The target was a DUF6439 family protein from an unclassified Synechococcus, possibly a single domain of it: MSTLQQWPEASRASAESLHRLLTIDNRNWHAQKSQPQRRGAEQLAAALVQLLDPSNPPNAPLSTQQRQDAIALLESALGWLRGELKDPGCPSHGH

The starting design was a minibinder of 88 residues: QSSKKFTFSDAVRMFDKLEKALENTESPDLQRTLAEAQFNRMLKKASSKEVKKAIITMYAYFDDNPNEDPLSLIKKLKKKAKKLAKLQ

The site consisted mainly of target helices, with loops alongside. Binder helix 2 lay across a nonpolar patch formed by target A46, V49, A72 and L73, among polar and charged residues such as H19, R39, E42, Q50, D69 and E75. Binder helix 3 reached target W29 and the loop around P88. All structures and all gains or losses of binding described here came from computation, and none was checked by experiment. Each mutant was made from, and compared with, the best design up to that point, called the parent sequence.

The first mutation, D63P, replaced a helix 3 aspartate that rested against target W29, close to the like charge of target D87. It was predicted to be neutral and was not kept. Proline preserved the W29 contact. Any relief of charge repulsion may have been offset by proline's poor fit in a helix.

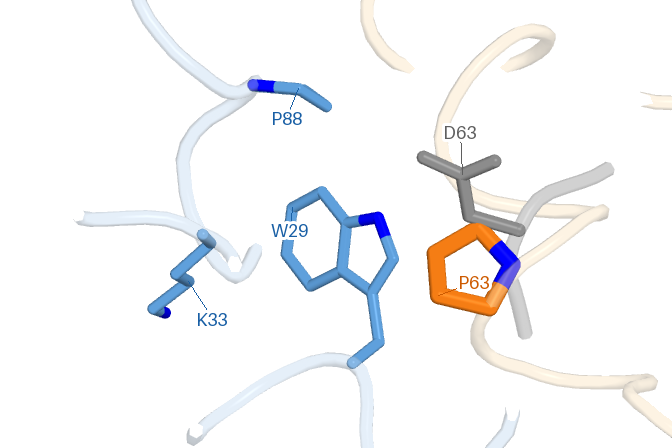
D63P is shown with target W29, K33 and P88, with the old side chain gray, the new one orange and target residues blue. Throughout, dashed lines are the polar contacts of just the one model drawn; the description keeps to bonds found in a majority of the models.

In binder helix 1, A21K lengthened a side chain that only grazed target Q65 and D69. The modelled interface improved, and this mutant became the parent sequence. The lysine formed a hydrogen bond to target Q50 and a salt bridge to D69, probably because it had the reach and charge that alanine lacked. Elsewhere, binder L34 lost its contact with D69, binder A60 and D63 settled against target P88, and D63 gained a backbone hydrogen bond with W29.

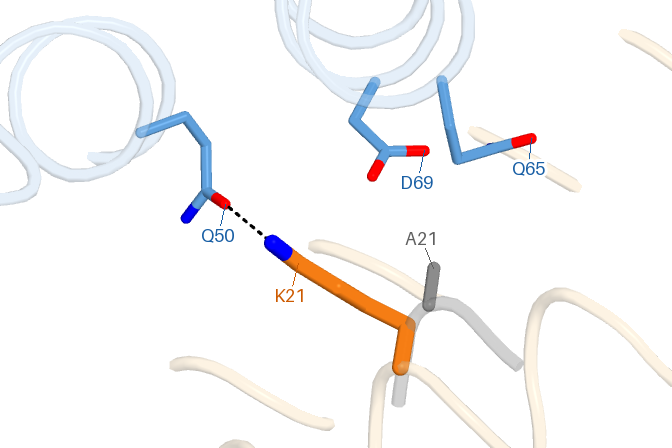
A21K is shown beside target Q50, Q65 and D69.

A60L enlarged the helix 3 alanine now lying against target P88. This was expected to reduce affinity, so alanine stayed. Leucine still touched P88, but binder D63 exchanged its P88 contact and its backbone hydrogen bond with W29 for a salt bridge to target K33. The extra bulk may have shifted helix 3.

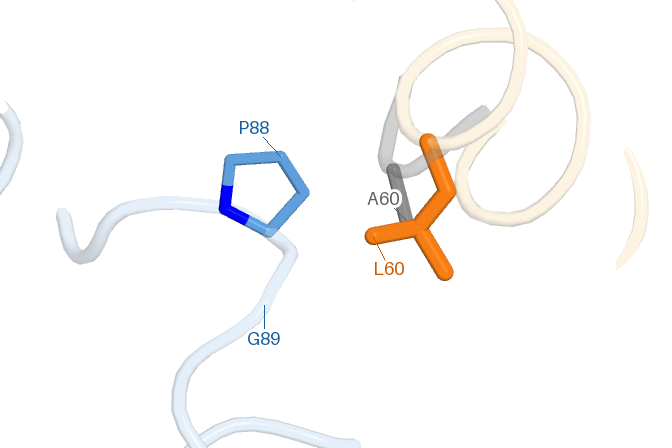
A60L appears next to target P88 and G89.

Binder A37, in the middle of helix 2, sat against target A72 and L73. The mutation A37M was predicted to be deleterious and was dropped. Methionine reached the same two residues, but binder N40 lost its hydrogen bond to target S76, R41 its salt bridge to target E75, and A60 its contact with P88. A small residue here probably let the helices approach closely.

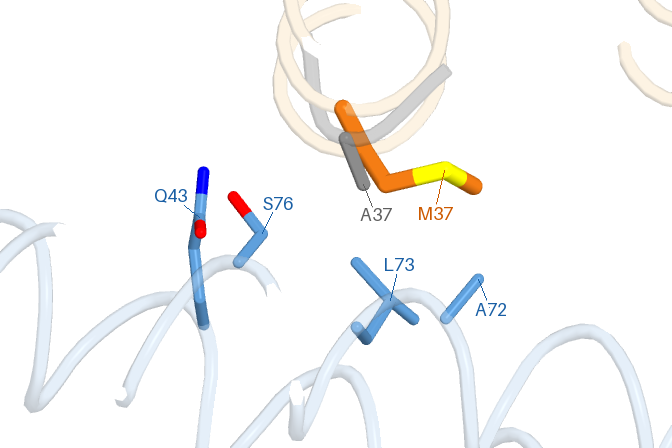
A37M is drawn among target Q43, A72, L73 and S76.

The next mutant combined K17E and K21L. Binder K17 had only brushed target Q65, whereas K21 bonded to Q50 and D69. The modelled interface deteriorated sharply, and both lysines were retained. E17 found no stable partner, L21 touched D69 without either polar bond, and binder R41 lost hold of target A72 and E75. Making helix 1 more negative near an acidic target residue was a plausible cause, although the two mutations could not be judged separately.

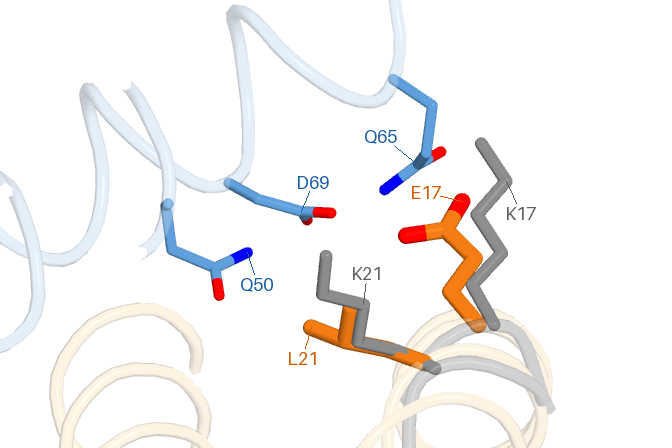
K21L and K17E are shown with target Q50, Q65 and D69.

L30M and Y59L together exchanged two hydrophobic binder residues, the first lying against target H19, A46 and V49, the second against P88. Predicted binding was about the same, and the parent sequence stood. Both replacements kept those partners, though binder A60 and D63 slipped off P88. These positions seemed to accept other sizeable nonpolar side chains.

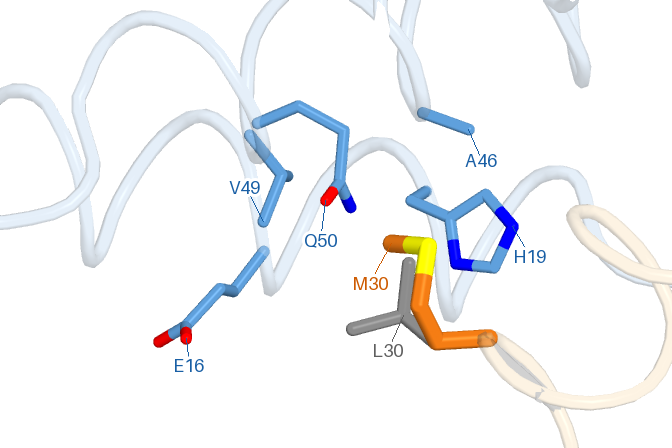
L30M is shown near target E16, H19, A46, V49 and Q50.

Another double mutant carried Q38F, at a helix 2 residue in marginal contact with target D69 and A72, and A60Q, at the alanine against P88. The pair was predicted to diminish binding and was discarded. F38 only skimmed D69. Q60 touched P88 and hydrogen-bonded to its backbone, while binder P66 lost contact with target W29. As with A60L, crowding at position 60 may have been costly, but Q38F could also have contributed.

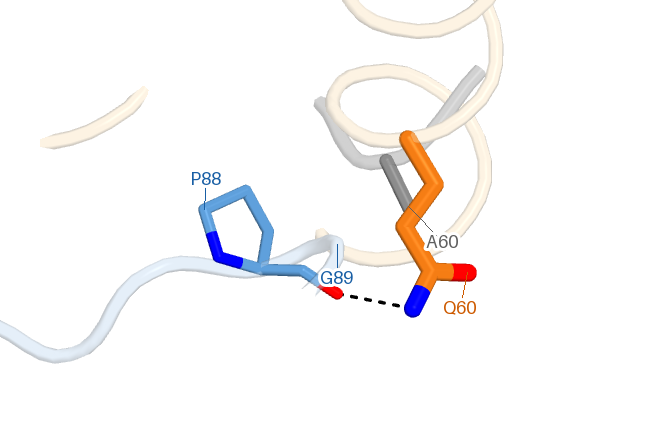
A60Q appears beside target P88 and G89.

K21M changed only the lysine that bonded to target Q50 and D69. It was expected to reduce affinity greatly and was rejected. Methionine lay against D69 but made neither bond, and binder R41, D63 and P66 each lost a packing contact. Because methionine is nearly as long as lysine, the charged amino group was probably what mattered.

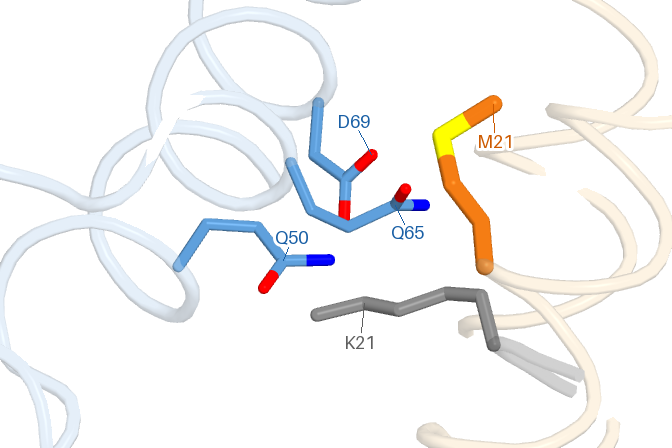
K21M is drawn with target Q50, Q65 and D69.

L30Y put an aromatic ring where leucine met target H19, A46 and V49. The modelled interface deteriorated, so leucine remained. Tyrosine kept all three contacts and added hydrogen bonds to target Q50 and to the backbone of A46 and Q50. The contacts alone did not explain the result; perhaps accommodating the ring and stripping water from its hydroxyl cost more than the bonds returned.

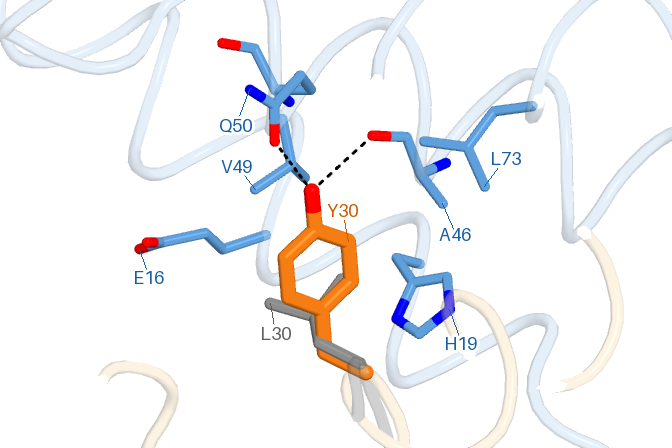
L30Y is shown among target H19, A46, V49, Q50 and L73.

K17F altered the helix 1 lysine that lightly touched target Q65. The mutation was predicted to be strongly deleterious and was not adopted. Phenylalanine made no lasting contact with the target, and so small a change in contacts did not account for the outcome. The lysine may have contributed through longer-range electrostatics or by favoring the binder's own fold.

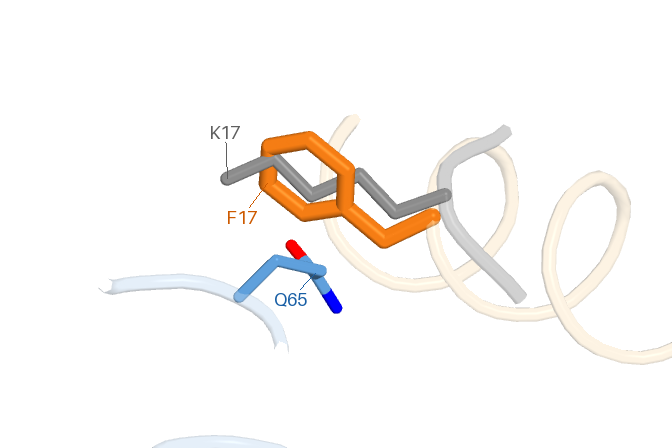
K17F appears with target Q65.

In helix 2, E36A removed a glutamate that formed a salt bridge with target R39. This was predicted to boost binding, and the mutation joined A21K in the parent sequence. Alanine scarcely reached target R39 and Q43, but binder T33 gained packing against target E42. In the starting design E36 had lain near E42, so repulsion between the two acids may have outweighed the salt bridge.

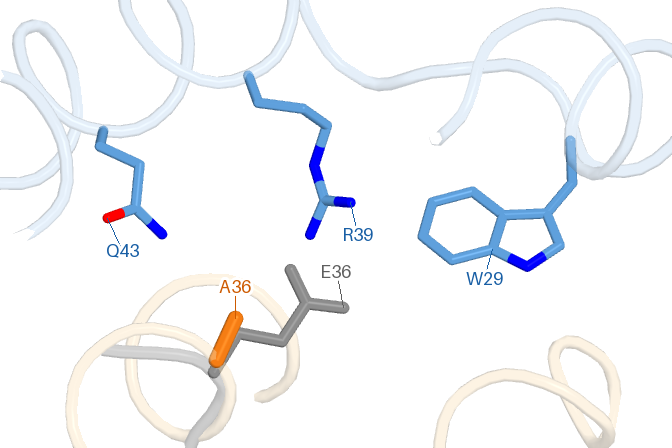
E36A is shown with target W29, R39 and Q43.

L30A shortened the leucine then resting on target H19 and A46, and was paired with Q38L, at the glutamine on the fringe of target D69 and A72. Predicted binding fell steeply, and neither mutation was kept. The binder could not be placed reliably on the target, so no new contacts could be assigned. Loss of a hydrophobic anchor at position 30 was a reasonable explanation, though L30A was never tested alone.

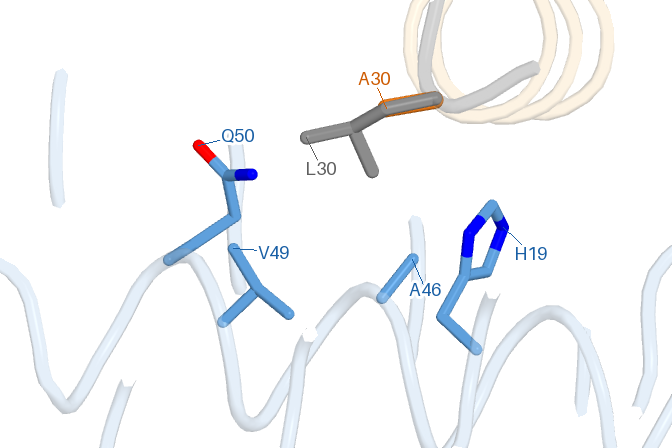
L30A, overlaid on the pose of the parent sequence, is shown with target H19, A46, V49 and Q50.

T33S and L34I changed neighbors in helix 2. T33 had hydrogen-bonded to target H19 and E42, made a backbone hydrogen bond with Q43, and pressed against E42, Q43 and A46. L34 had leaned on target Q50 and L73. The pair was expected to enhance affinity, and both entered the parent sequence. Serine kept the hydrogen bonds without the packing, isoleucine touched its partners only lightly, and binder D63 gained a salt bridge to target R39. Less protruding side chains may have let the binder seat better, but neither mutation could be credited alone.

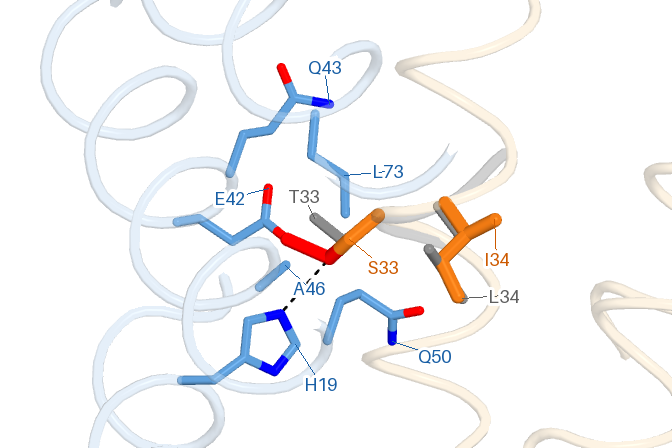
T33S and L34I are drawn with target H19, E42, Q43, A46, Q50 and L73.

Farther along helix 2, K44R replaced a lysine with no consistent target partner. The change was predicted to be neutral and was left out. Arginine lay against target E75 and formed a salt bridge with it, while binder D64 reached target P91. Since E75 already paired with binder R41, a second positive partner may have added little.

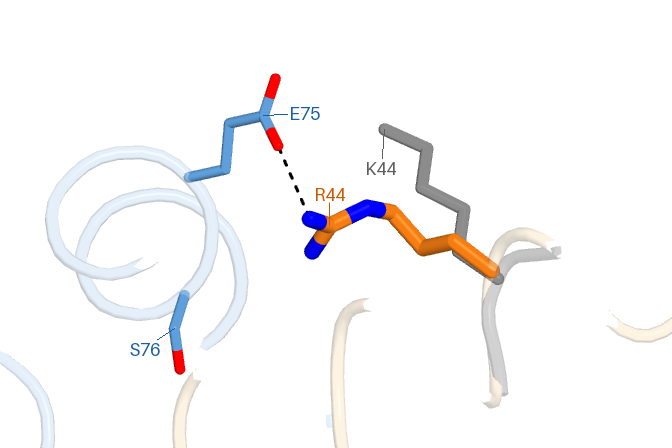
K44R is shown near target E75 and S76.

Binder K86, in helix 4, also lacked a stable target contact. With K86A the modelled interface neither improved nor deteriorated, and the parent sequence was unchanged. Alanine found no partner either, consistent with a position outside the interface.

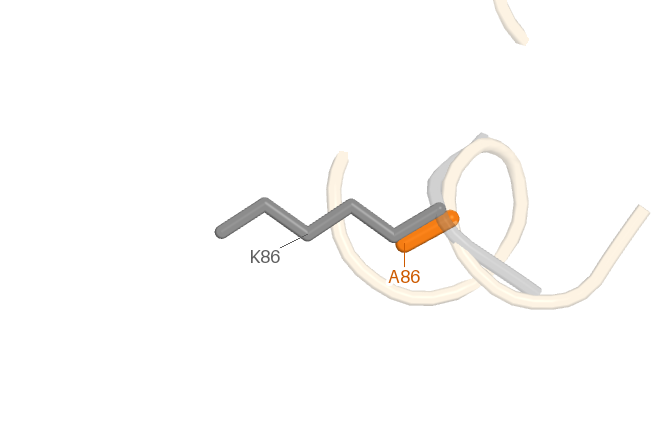
K86A is shown with no target residue near enough to draw.

T57N exchanged one polar residue for another at a helix 3 position that did not steadily engage the target. It was expected to leave affinity much as it was, so threonine stayed. Asparagine was equally disengaged, which probably explained the indifference.

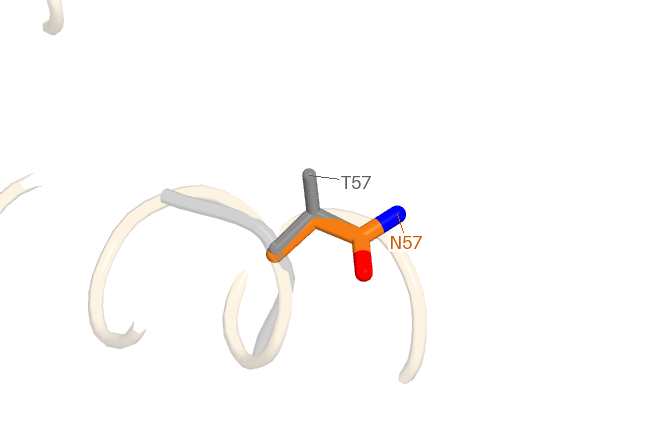
T57N appears without target residues, none being close enough to include.

D29S and N67G were made together. Binder D29 had touched target T23, and N67, in a binder loop, had hydrogen-bonded to target N26. The combination was predicted to be neutral and was not carried forward. Serine maintained the T23 contact, glycine lost the hydrogen bond, and binder R41 parted from target A72 and E75. Either those interactions were worth little or something compensated for their loss.

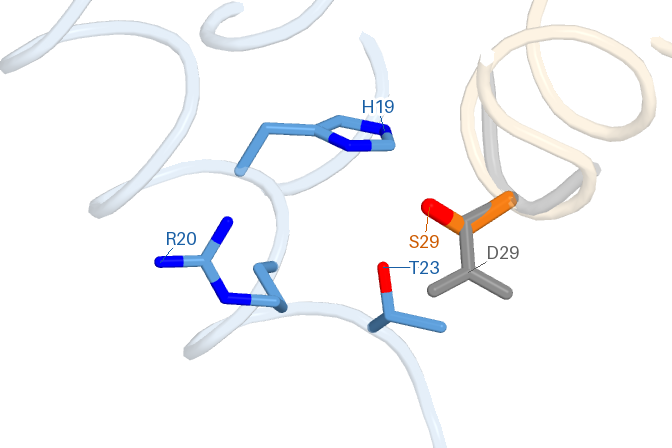
D29S is shown beside target H19, R20 and T23.

I56M replaced a helix 3 isoleucine that just reached target P88. Predicted binding hardly moved, and the parent sequence was retained. Methionine made fuller contact with P88, but binder Y59 and A60 already lay against that proline, so further coverage may have been redundant.

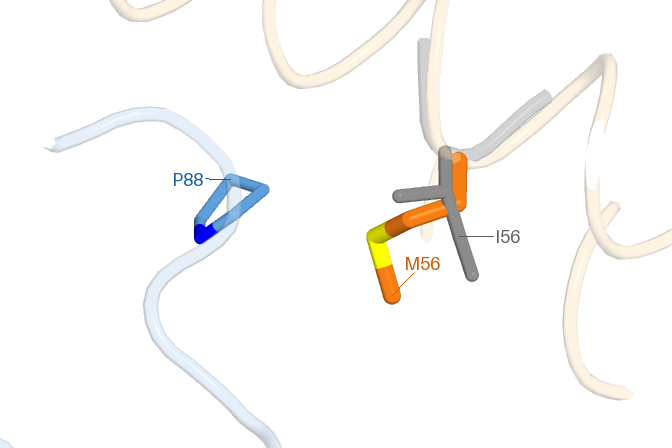
I56M is drawn next to target P88.

The best design overall carried A21K, T33S, L34I and E36A. Its interface was modelled with confidence, and it was predicted to bind far better than the starting design.

Its sequence was: QSSKKFTFSDAVRMFDKLEKKLENTESPDLQRSIAAAQFNRMLKKASSKEVKKAIITMYAYFDDNPNEDPLSLIKKLKKKAKKLAKLQ

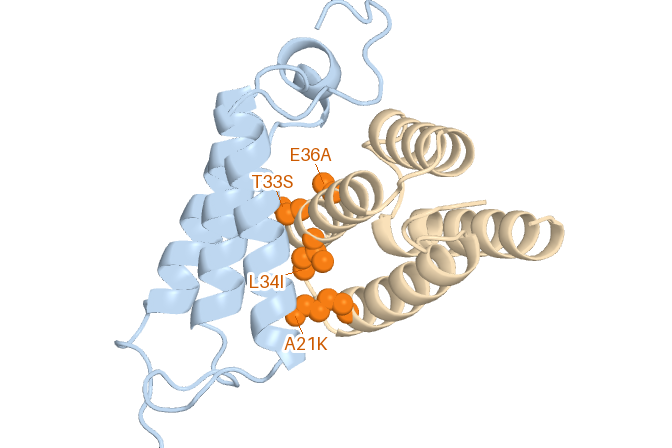
The whole final complex is shown with the target pale blue, the binder pale orange and the side chains that differ from the start as orange spheres.

Taken together, the predictions favored a binder whose helix 2 presented compact side chains to this target. That meant alanine at 37 against target A72 and L73, alanine rather than glutamate at 36, and serine at 33, hydrogen-bonded to target H19 and E42, in combination with isoleucine at 34. Position 30 suited a medium-sized hydrophobic residue, leucine or apparently methionine, against target H19 and A46. On helix 1, the predictions favored lysine at 21 to engage target Q50 and D69, and lysine at 17 for less evident reasons.

Around this core, binder N40 and R41 bonded to target S76 and E75, Y59 and a small A60 covered target P88, and D63 met target W29 and R39, although positions 59 and 63 tolerated the substitutions tried. The predictions disfavored nonpolar replacements for either helix 1 lysine, added bulk at 37 or 60, and tyrosine or probably alanine at 30. Extra hydrogen bonds and salt bridges did not reliably raise predicted affinity, and were best judged by what happened to the fit of the whole interface.